# Mutating a nanobody against a DUF4404 family protein

The target was a DUF4404 family protein from Vibrionaceae. Its binding site was a largely helical surface, where glutamates flanked a nonpolar patch that extended into a loop.

Target sequence: MNQNVENAIQQVLDQIDDSPVMSVLAGVLKSQIDRQKVELEELLAAREQGLLTGDEFEVELEREKLIAEAEVLTAQIATKAEVQKAVNKAFNVLLKSVAV

Starting nanobody sequence: QVKLEESGGGSVQAGGSLRLSCAASGHTYSSGLMGWFRQVPGKEREGVARISISRGYTWYADSVRDRFTISQDNAKNTVYLQMNSLKLEDTAIYYCTLTGFWGGGSSGSETVWGQGTQVTVSS

Predicted complex (target, then binder):
Amino acid sequence: MNQNVENAIQQVLDQIDDSPVMSVLAGVLKSQIDRQKVELEELLAAREQGLLTGDEFEVELEREKLIAEAEVLTAQIATKAEVQKAVNKAFNVLLKSVAV
Amino acid sequence: QVKLEESGGGSVQAGGSLRLSCAASGHTYSSGLMGWFRQVPGKEREGVARISISRGYTWYADSVRDRFTISQDNAKNTVYLQMNSLKLEDTAIYYCTLTGFWGGGSSGSETVWGQGTQVTVSS
Repeated sequence: MNQNVENAIQQVLDQIDDSPVMSVLAGVLKSQIDRQKVELEELLAAREQGLLTGDEFEVELEREKLIAEAEVLTAQIATKAEVQKAVNKAFNVLLKSVAV
Repeated sequence: QVKLEESGGGSVQAGGSLRLSCAASGHTYSSGLMGWFRQVPGKEREGVARISISRGYTWYADSVRDRFTISQDNAKNTVYLQMNSLKLEDTAIYYCTLTGFWGGGSSGSETVWGQGTQVTVSS
């Protein structure tokens, strides 16, 4: 699990623009997702092992996205729209790395 | 190093009840999946019940749904399995398990197993 989360973060970092703002955003996002990795790993394992439905998983995943969005926004380095896009990309990559 | 210690097994007549306990030590009890497997000698282990420690979602095998209840007491780092309306086919060795990330480790794929506790249901 740690490897998959780290790989997902690296793929997001590999896809960002060269702009100074986006580079800083990617770094802050990486740090935030790393702080959430314990909760994310539990959530992903719980989905894989059938403890929750697809709808319940989407609700829990959205909560994790909102936490990441809120924390990254406190750094005041990007607009809400930019932060939302970055968070969505990172979490989409993470979901693909743990495909069934 | 996380260790799991089961208790509460024993013998009971069909229709009776037992409560199994599983205490985790060497672990900051904050996350992961705890649960129970059982094994009848000569057969494969089967999952019985699981709980997500931080979120409280539960899962039950169809054979025990509505008769068994899994719960947790975070203050004691303990998970319980309340087994009601026991049947002869519930006779097995019950193993506690912990998987997923826990505060003392970073590996989400590791599974820790307890030593097992015998449950015997007689008519």

The target's helices contributed V38, L43, A45, A46 and Q49, the acidic E39, E41, E42, E60 and E64, and the basic K37 and R63. Its loop supplied G50, L51 and L52. Numbering here is sequential along each chain and follows no antibody scheme.

All structures and outcomes were predicted by a model, and none was measured. Each round began from the parent sequence, the best design up to that point.

## Round 1: L33I

The L33I variant was expected to bind more strongly than the starting sequence. In CDR1, leucine and isoleucine both lay against target A45, A46, Q49 and L51, while the hydrogen bond from binder R50 moved from the side chain of target Q49 to its backbone. The β-branched isomer may have fitted the same patch more snugly. L33I was carried forward.

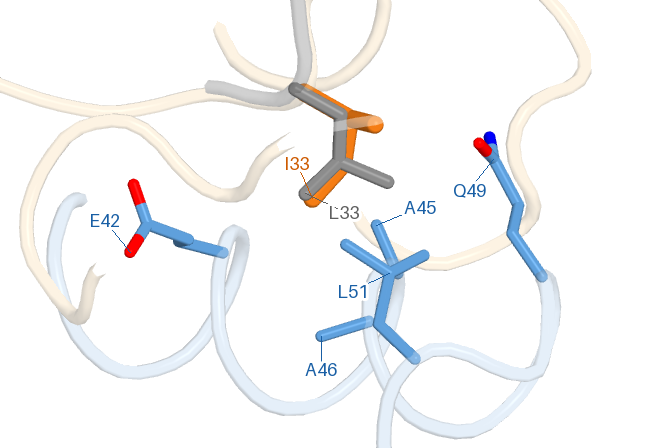
L33I, with the old side chain gray, the new one orange, and target E42, A45, A46, Q49 and L51 blue. In every panel, a dashed line is a polar contact in that particular model; only those that persist from model to model count as bonds in the text.

## Round 2: R55H

R55H made predicted binding little different. The CDR2 arginine had formed salt bridges with target E39, E42, E60 and E64. Histidine gave these up but hydrogen-bonded to E39 and E42 and kept the backbone bond to E42, which perhaps compensated. The parent sequence retained arginine.

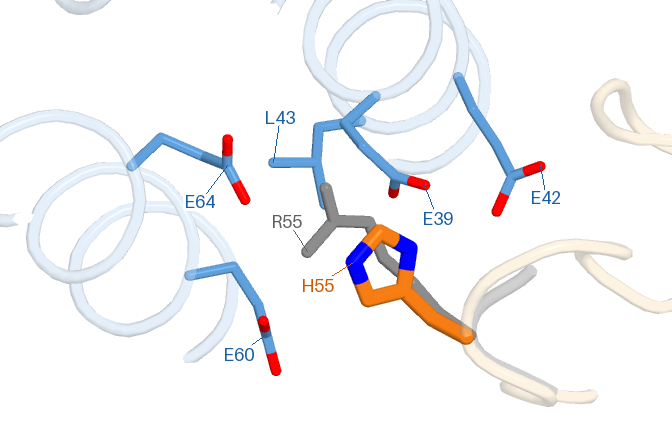
R55H beside target E39, E42, L43, E60 and E64.

## Round 3: G32Y, W59K and S106R

This variant was predicted to show far weaker binding than the parent sequence. Previously, the backbone of binder G32 had bonded to target E42, W59 had covered target G50 and L51, and S106 had grazed target N2. The variant could not be placed reliably and was discarded. Crowding at position 32 or loss of the aromatic cover was plausible, but neither was isolated.

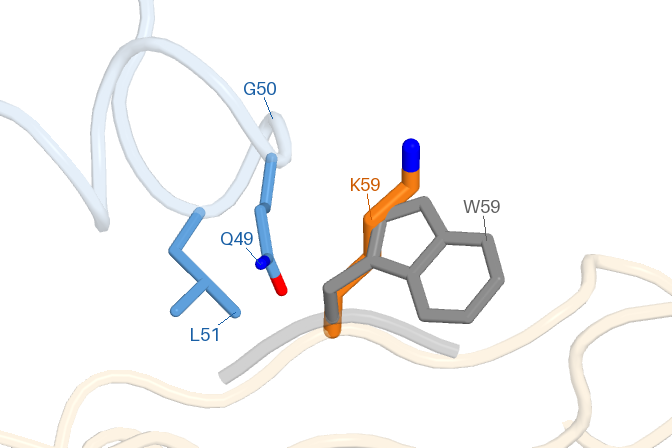
W59K beside target Q49, G50 and L51.

## Round 4: G100Y

With G100Y engineered in, the nanobody was modelled as an essentially unchanged partner. Neither residue at this CDR3 position made a lasting contact with the target, so the added ring apparently had nothing to engage. Glycine stayed.

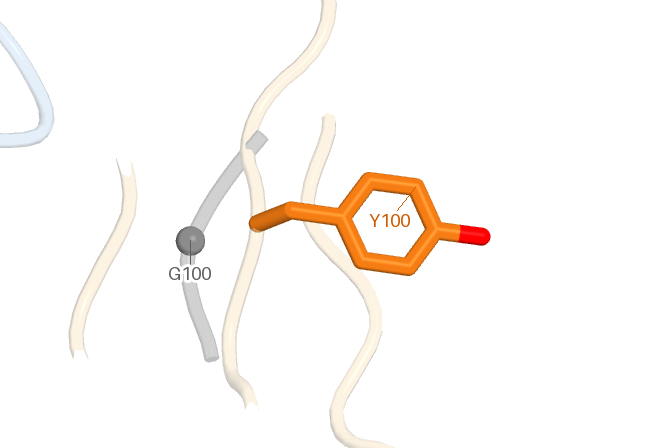
G100Y, with the old binder laid onto the new pose and no target residue near enough to draw.

## Round 5: S106G

When S106G was modelled, it appeared to leave binding unaffected. Serine had brushed target N2, and glycine brushed target M1 and E6, consistent with a peripheral position. Binder I53 lost a backbone hydrogen bond to target E42 without evident cost. The mutation was not adopted in this round.

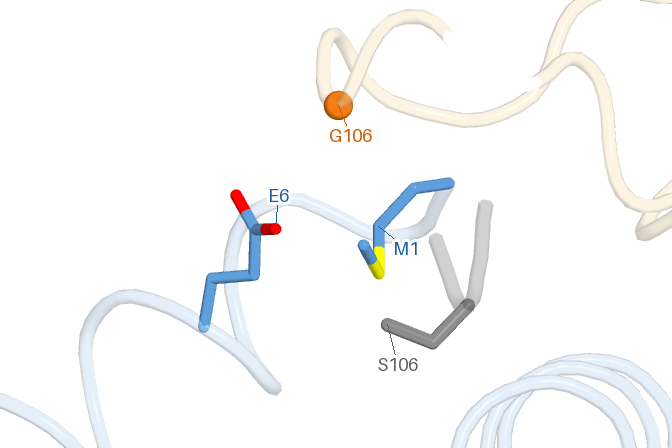
S106G near target M1 and E6, with the old binder laid onto the new pose.

## Round 6: G32H, Y57F and S107Y

Carrying these mutations, the binder formed a predicted interaction far weaker than that of the parent sequence. Binder Y57 had rested on target L51, L52 and E60 and hydrogen-bonded to E60, whereas S107 had only skimmed target N2. Phenylalanine removed the tyrosine hydroxyl, and histidine again put bulk at position 32, beside target E42. No dependable structure emerged to separate these effects, and the set was dropped.

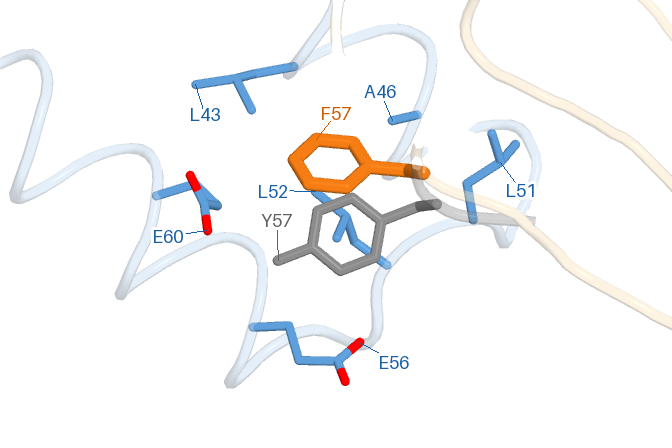
Y57F among target L43, A46, L51, L52, E56 and E60.

## Round 7: I33P

For I33P, binding was expected to be weaker than the parent sequence's. Proline still met target A45, A46 and L51 but no longer Q49. Binder G32 also lost its backbone bond to target E42, and W59 its contact with target L51, suggesting that proline's constrained backbone had disturbed the fit. Isoleucine was kept.

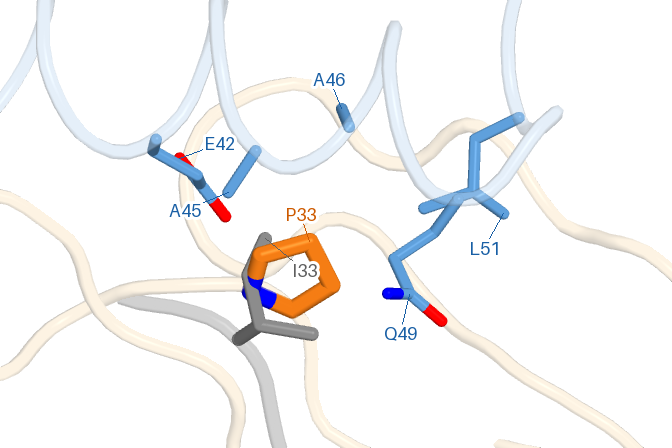
I33P beside target E42, A45, A46, Q49 and L51.

## Round 8: G32A, R50T and F101M

Together, these mutations made computed binding far weaker. In the parent sequence, G32 had bonded to target E42, R50 had engaged target L51 and the Q49 backbone, and F101 had leaned on target E41. The variant had no trustworthy binding geometry and was rejected. Every set that replaced G32 had fared this badly, hinting that the position had little room for a side chain, although other mutations always accompanied it.

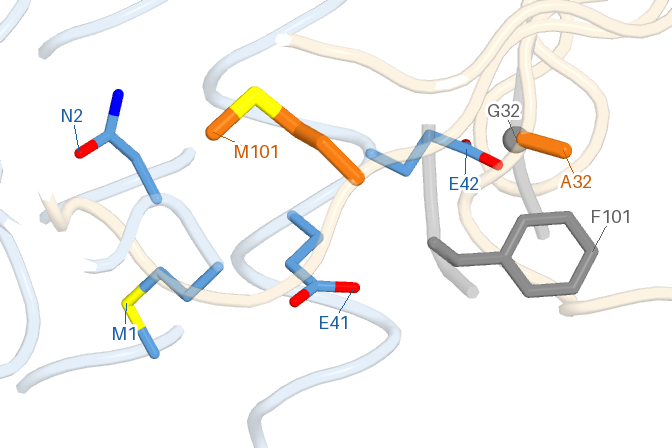
F101M and G32A near target M1, N2, E41 and E42, with the variant laid onto the earlier design's pose.

## Round 9: S31T

The S31T variant was predicted to bind on par with the parent sequence. Threonine preserved the packing against target V38 and E42 but lost serine's hydrogen bond to the V38 backbone, which presumably contributed little. Serine remained.

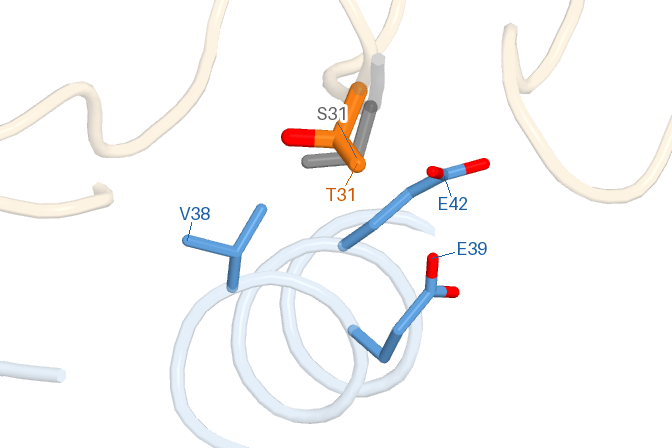
S31T beside target V38, E39 and E42.

## Round 10: Y57W

With Y57W built in, the target was predicted to find the nanobody a tighter partner. Tryptophan gave up the hydrogen bond to target E60, kept the packing against L51, L52 and E60, and reached L43 and A46 as well. Binder R55 meanwhile left target L43 and came close to the like-charged R63. Burial of more nonpolar surface under the larger indole probably outweighed these costs. Y57W joined the parent sequence.

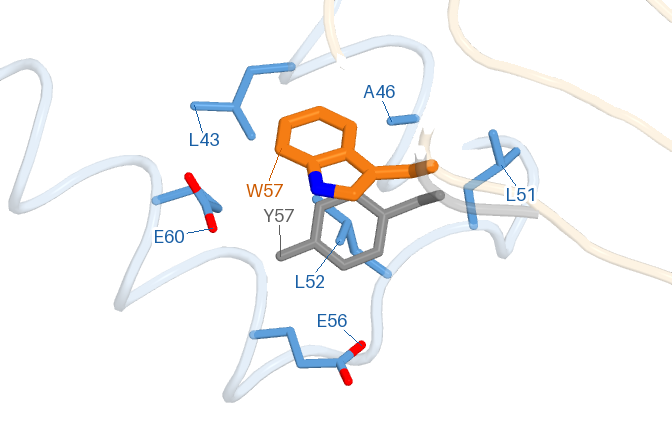
Y57W among target L43, A46, L51, L52, E56 and E60.

## Round 11: T99L, S106G and S107G

Modelled together, these CDR3 mutations appeared to enhance binding. Position 99 exchanged a hydrogen bond to target Q49 for glancing contact with A45 and Q49. Position 106 had no persistent contact before or after, and the faint contact of position 107 moved from target N2 to K37. Elsewhere, binder F101 gained packing against target E42, while I33 lost target L51 and S54 lost a hydrogen bond to E42. These mixed changes did not clearly explain the gain, and S106G alone had been neutral in an earlier background. All three were carried forward.

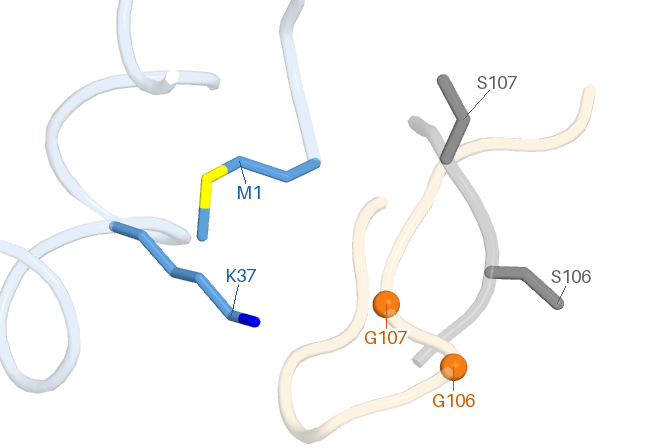
S107G and S106G near target M1 and K37, with the old binder laid onto the new pose.

## Round 12: W59M

Carrying W59M, the binder formed a weaker computed interaction than the parent sequence did. Methionine touched target G50 and L51 just as tryptophan had, and some neighbouring contacts even returned. The contacts alone thus gave no clear reason, though a rigid, flat ring may have covered the loop better than a flexible chain. Tryptophan was retained.

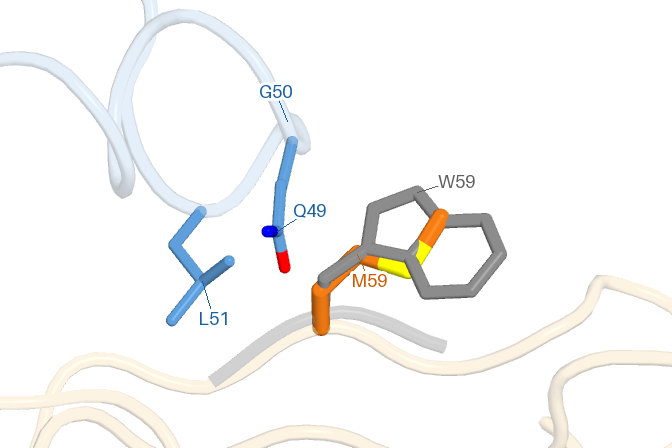
W59M beside target Q49, G50 and L51.

## Round 13: R55E

The R55E variant was expected to bind far more weakly than the parent sequence. Arginine had provided a salt bridge to target E60 and a backbone bond to E42, whereas the variant found no convincing placement. Since histidine had been tolerated earlier, repulsion from the target's glutamates was a likelier cause than loss of the salt bridge alone. Arginine stayed.

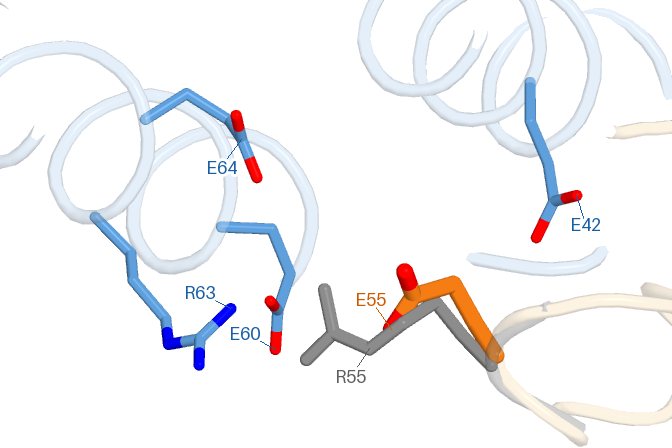
R55E near target E42, E60, R63 and E64, with the variant laid onto the earlier design's pose.

## Round 14: F101Q

F101Q made predicted binding weaker. The phenyl ring had spanned target V38, E41, E42 and A45, while glutamine scarcely reached E41. A polar amide was presumably a poor substitute against the nonpolar parts of these side chains. The mutation was set aside.

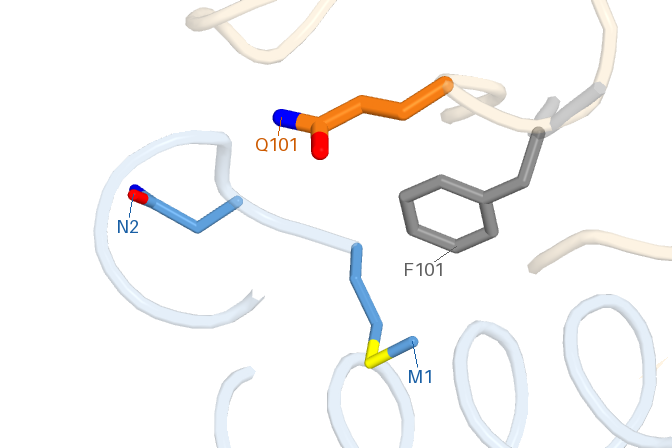
F101Q near target M1 and N2, with the old binder laid onto the new pose.

## Round 15: I33T

The I33T variant was predicted to show far weaker binding than the parent sequence. Isoleucine had sat against target A45 and A46, and no reliable complex was obtained with threonine. Both are β-branched, so the loss probably came from placing a smaller, more polar group against the alanine methyls. Isoleucine remained.

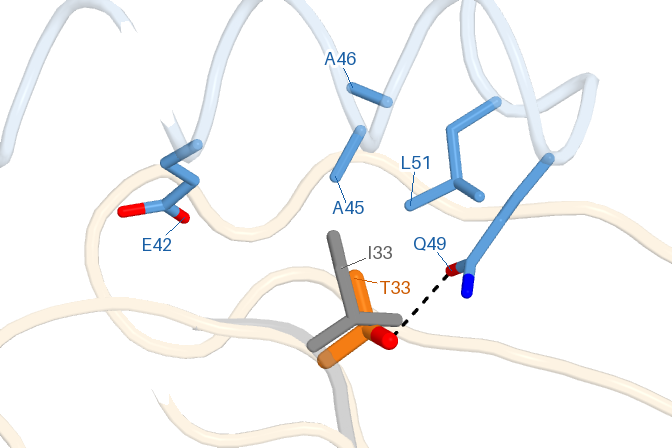
I33T beside target E42, A45, A46, Q49 and L51.

## Round 16: G103S

With G103S introduced, the nanobody was predicted to be much the same partner for the target. Both glycine and serine made only marginal contact with target V38, so the hydroxyl seemingly added nothing. The parent sequence stood.

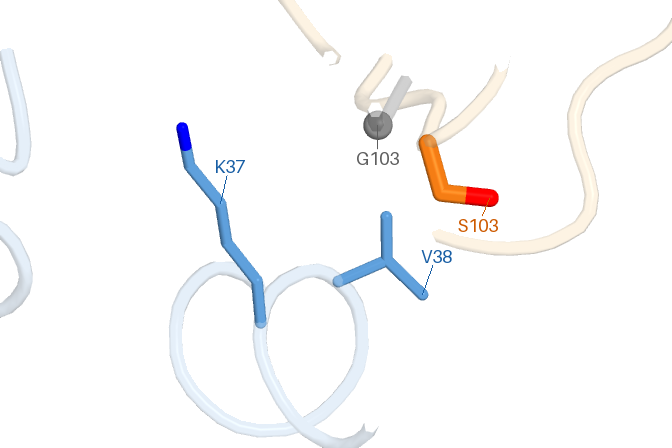
G103S near target K37 and V38.

## The resulting design and the target's preferences

The best design was that of round 11, carrying L33I, Y57W, T99L, S106G and S107G. Its predicted binding was far better than the starting nanobody's, and its interface was modelled with moderate confidence.

Final sequence: QVKLEESGGGSVQAGGSLRLSCAASGHTYSSGIMGWFRQVPGKEREGVARISISRGWTWYADSVRDRFTISQDNAKNTVYLQMNSLKLEDTAIYYCTLLGFWGGGGGGSETVWGQGTQVTVSS

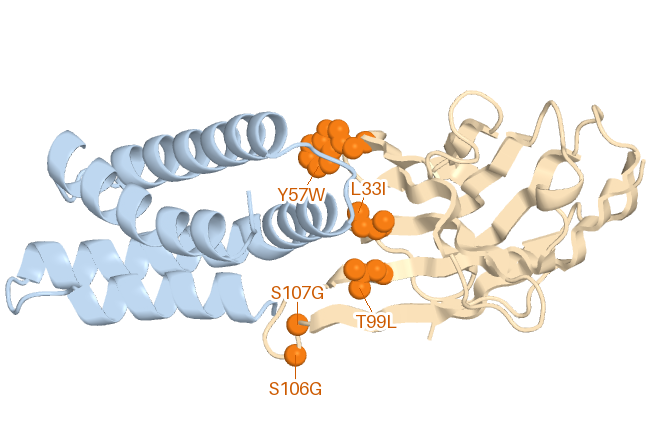
The final complex, with the target pale blue, the binder pale orange, and side chains that differ from the start as orange spheres.

The predictions favored broad nonpolar coverage of the site. That meant isoleucine at binder position 33 against target A45 and A46, tryptophan at 57 across target L43, A46, L51 and L52, tryptophan at 59 over target G50 and L51, and phenylalanine at 101 along the target helix between V38 and A45. Polar contacts framed this core: the backbones of binder G32, S54 and R55 bonded to target E42, binder R50 bonded to the target Q49 backbone, and R55 paired with target E60, although histidine also served there.

The models disfavored a negative charge at binder position 55, proline or threonine at 33, and the nonaromatic replacements tried at 59 and 101. Less directly, they argued for keeping G32. The mutations at binder positions 31, 100 and 103 made little difference, and L99, G106 and G107 were supported only as a set.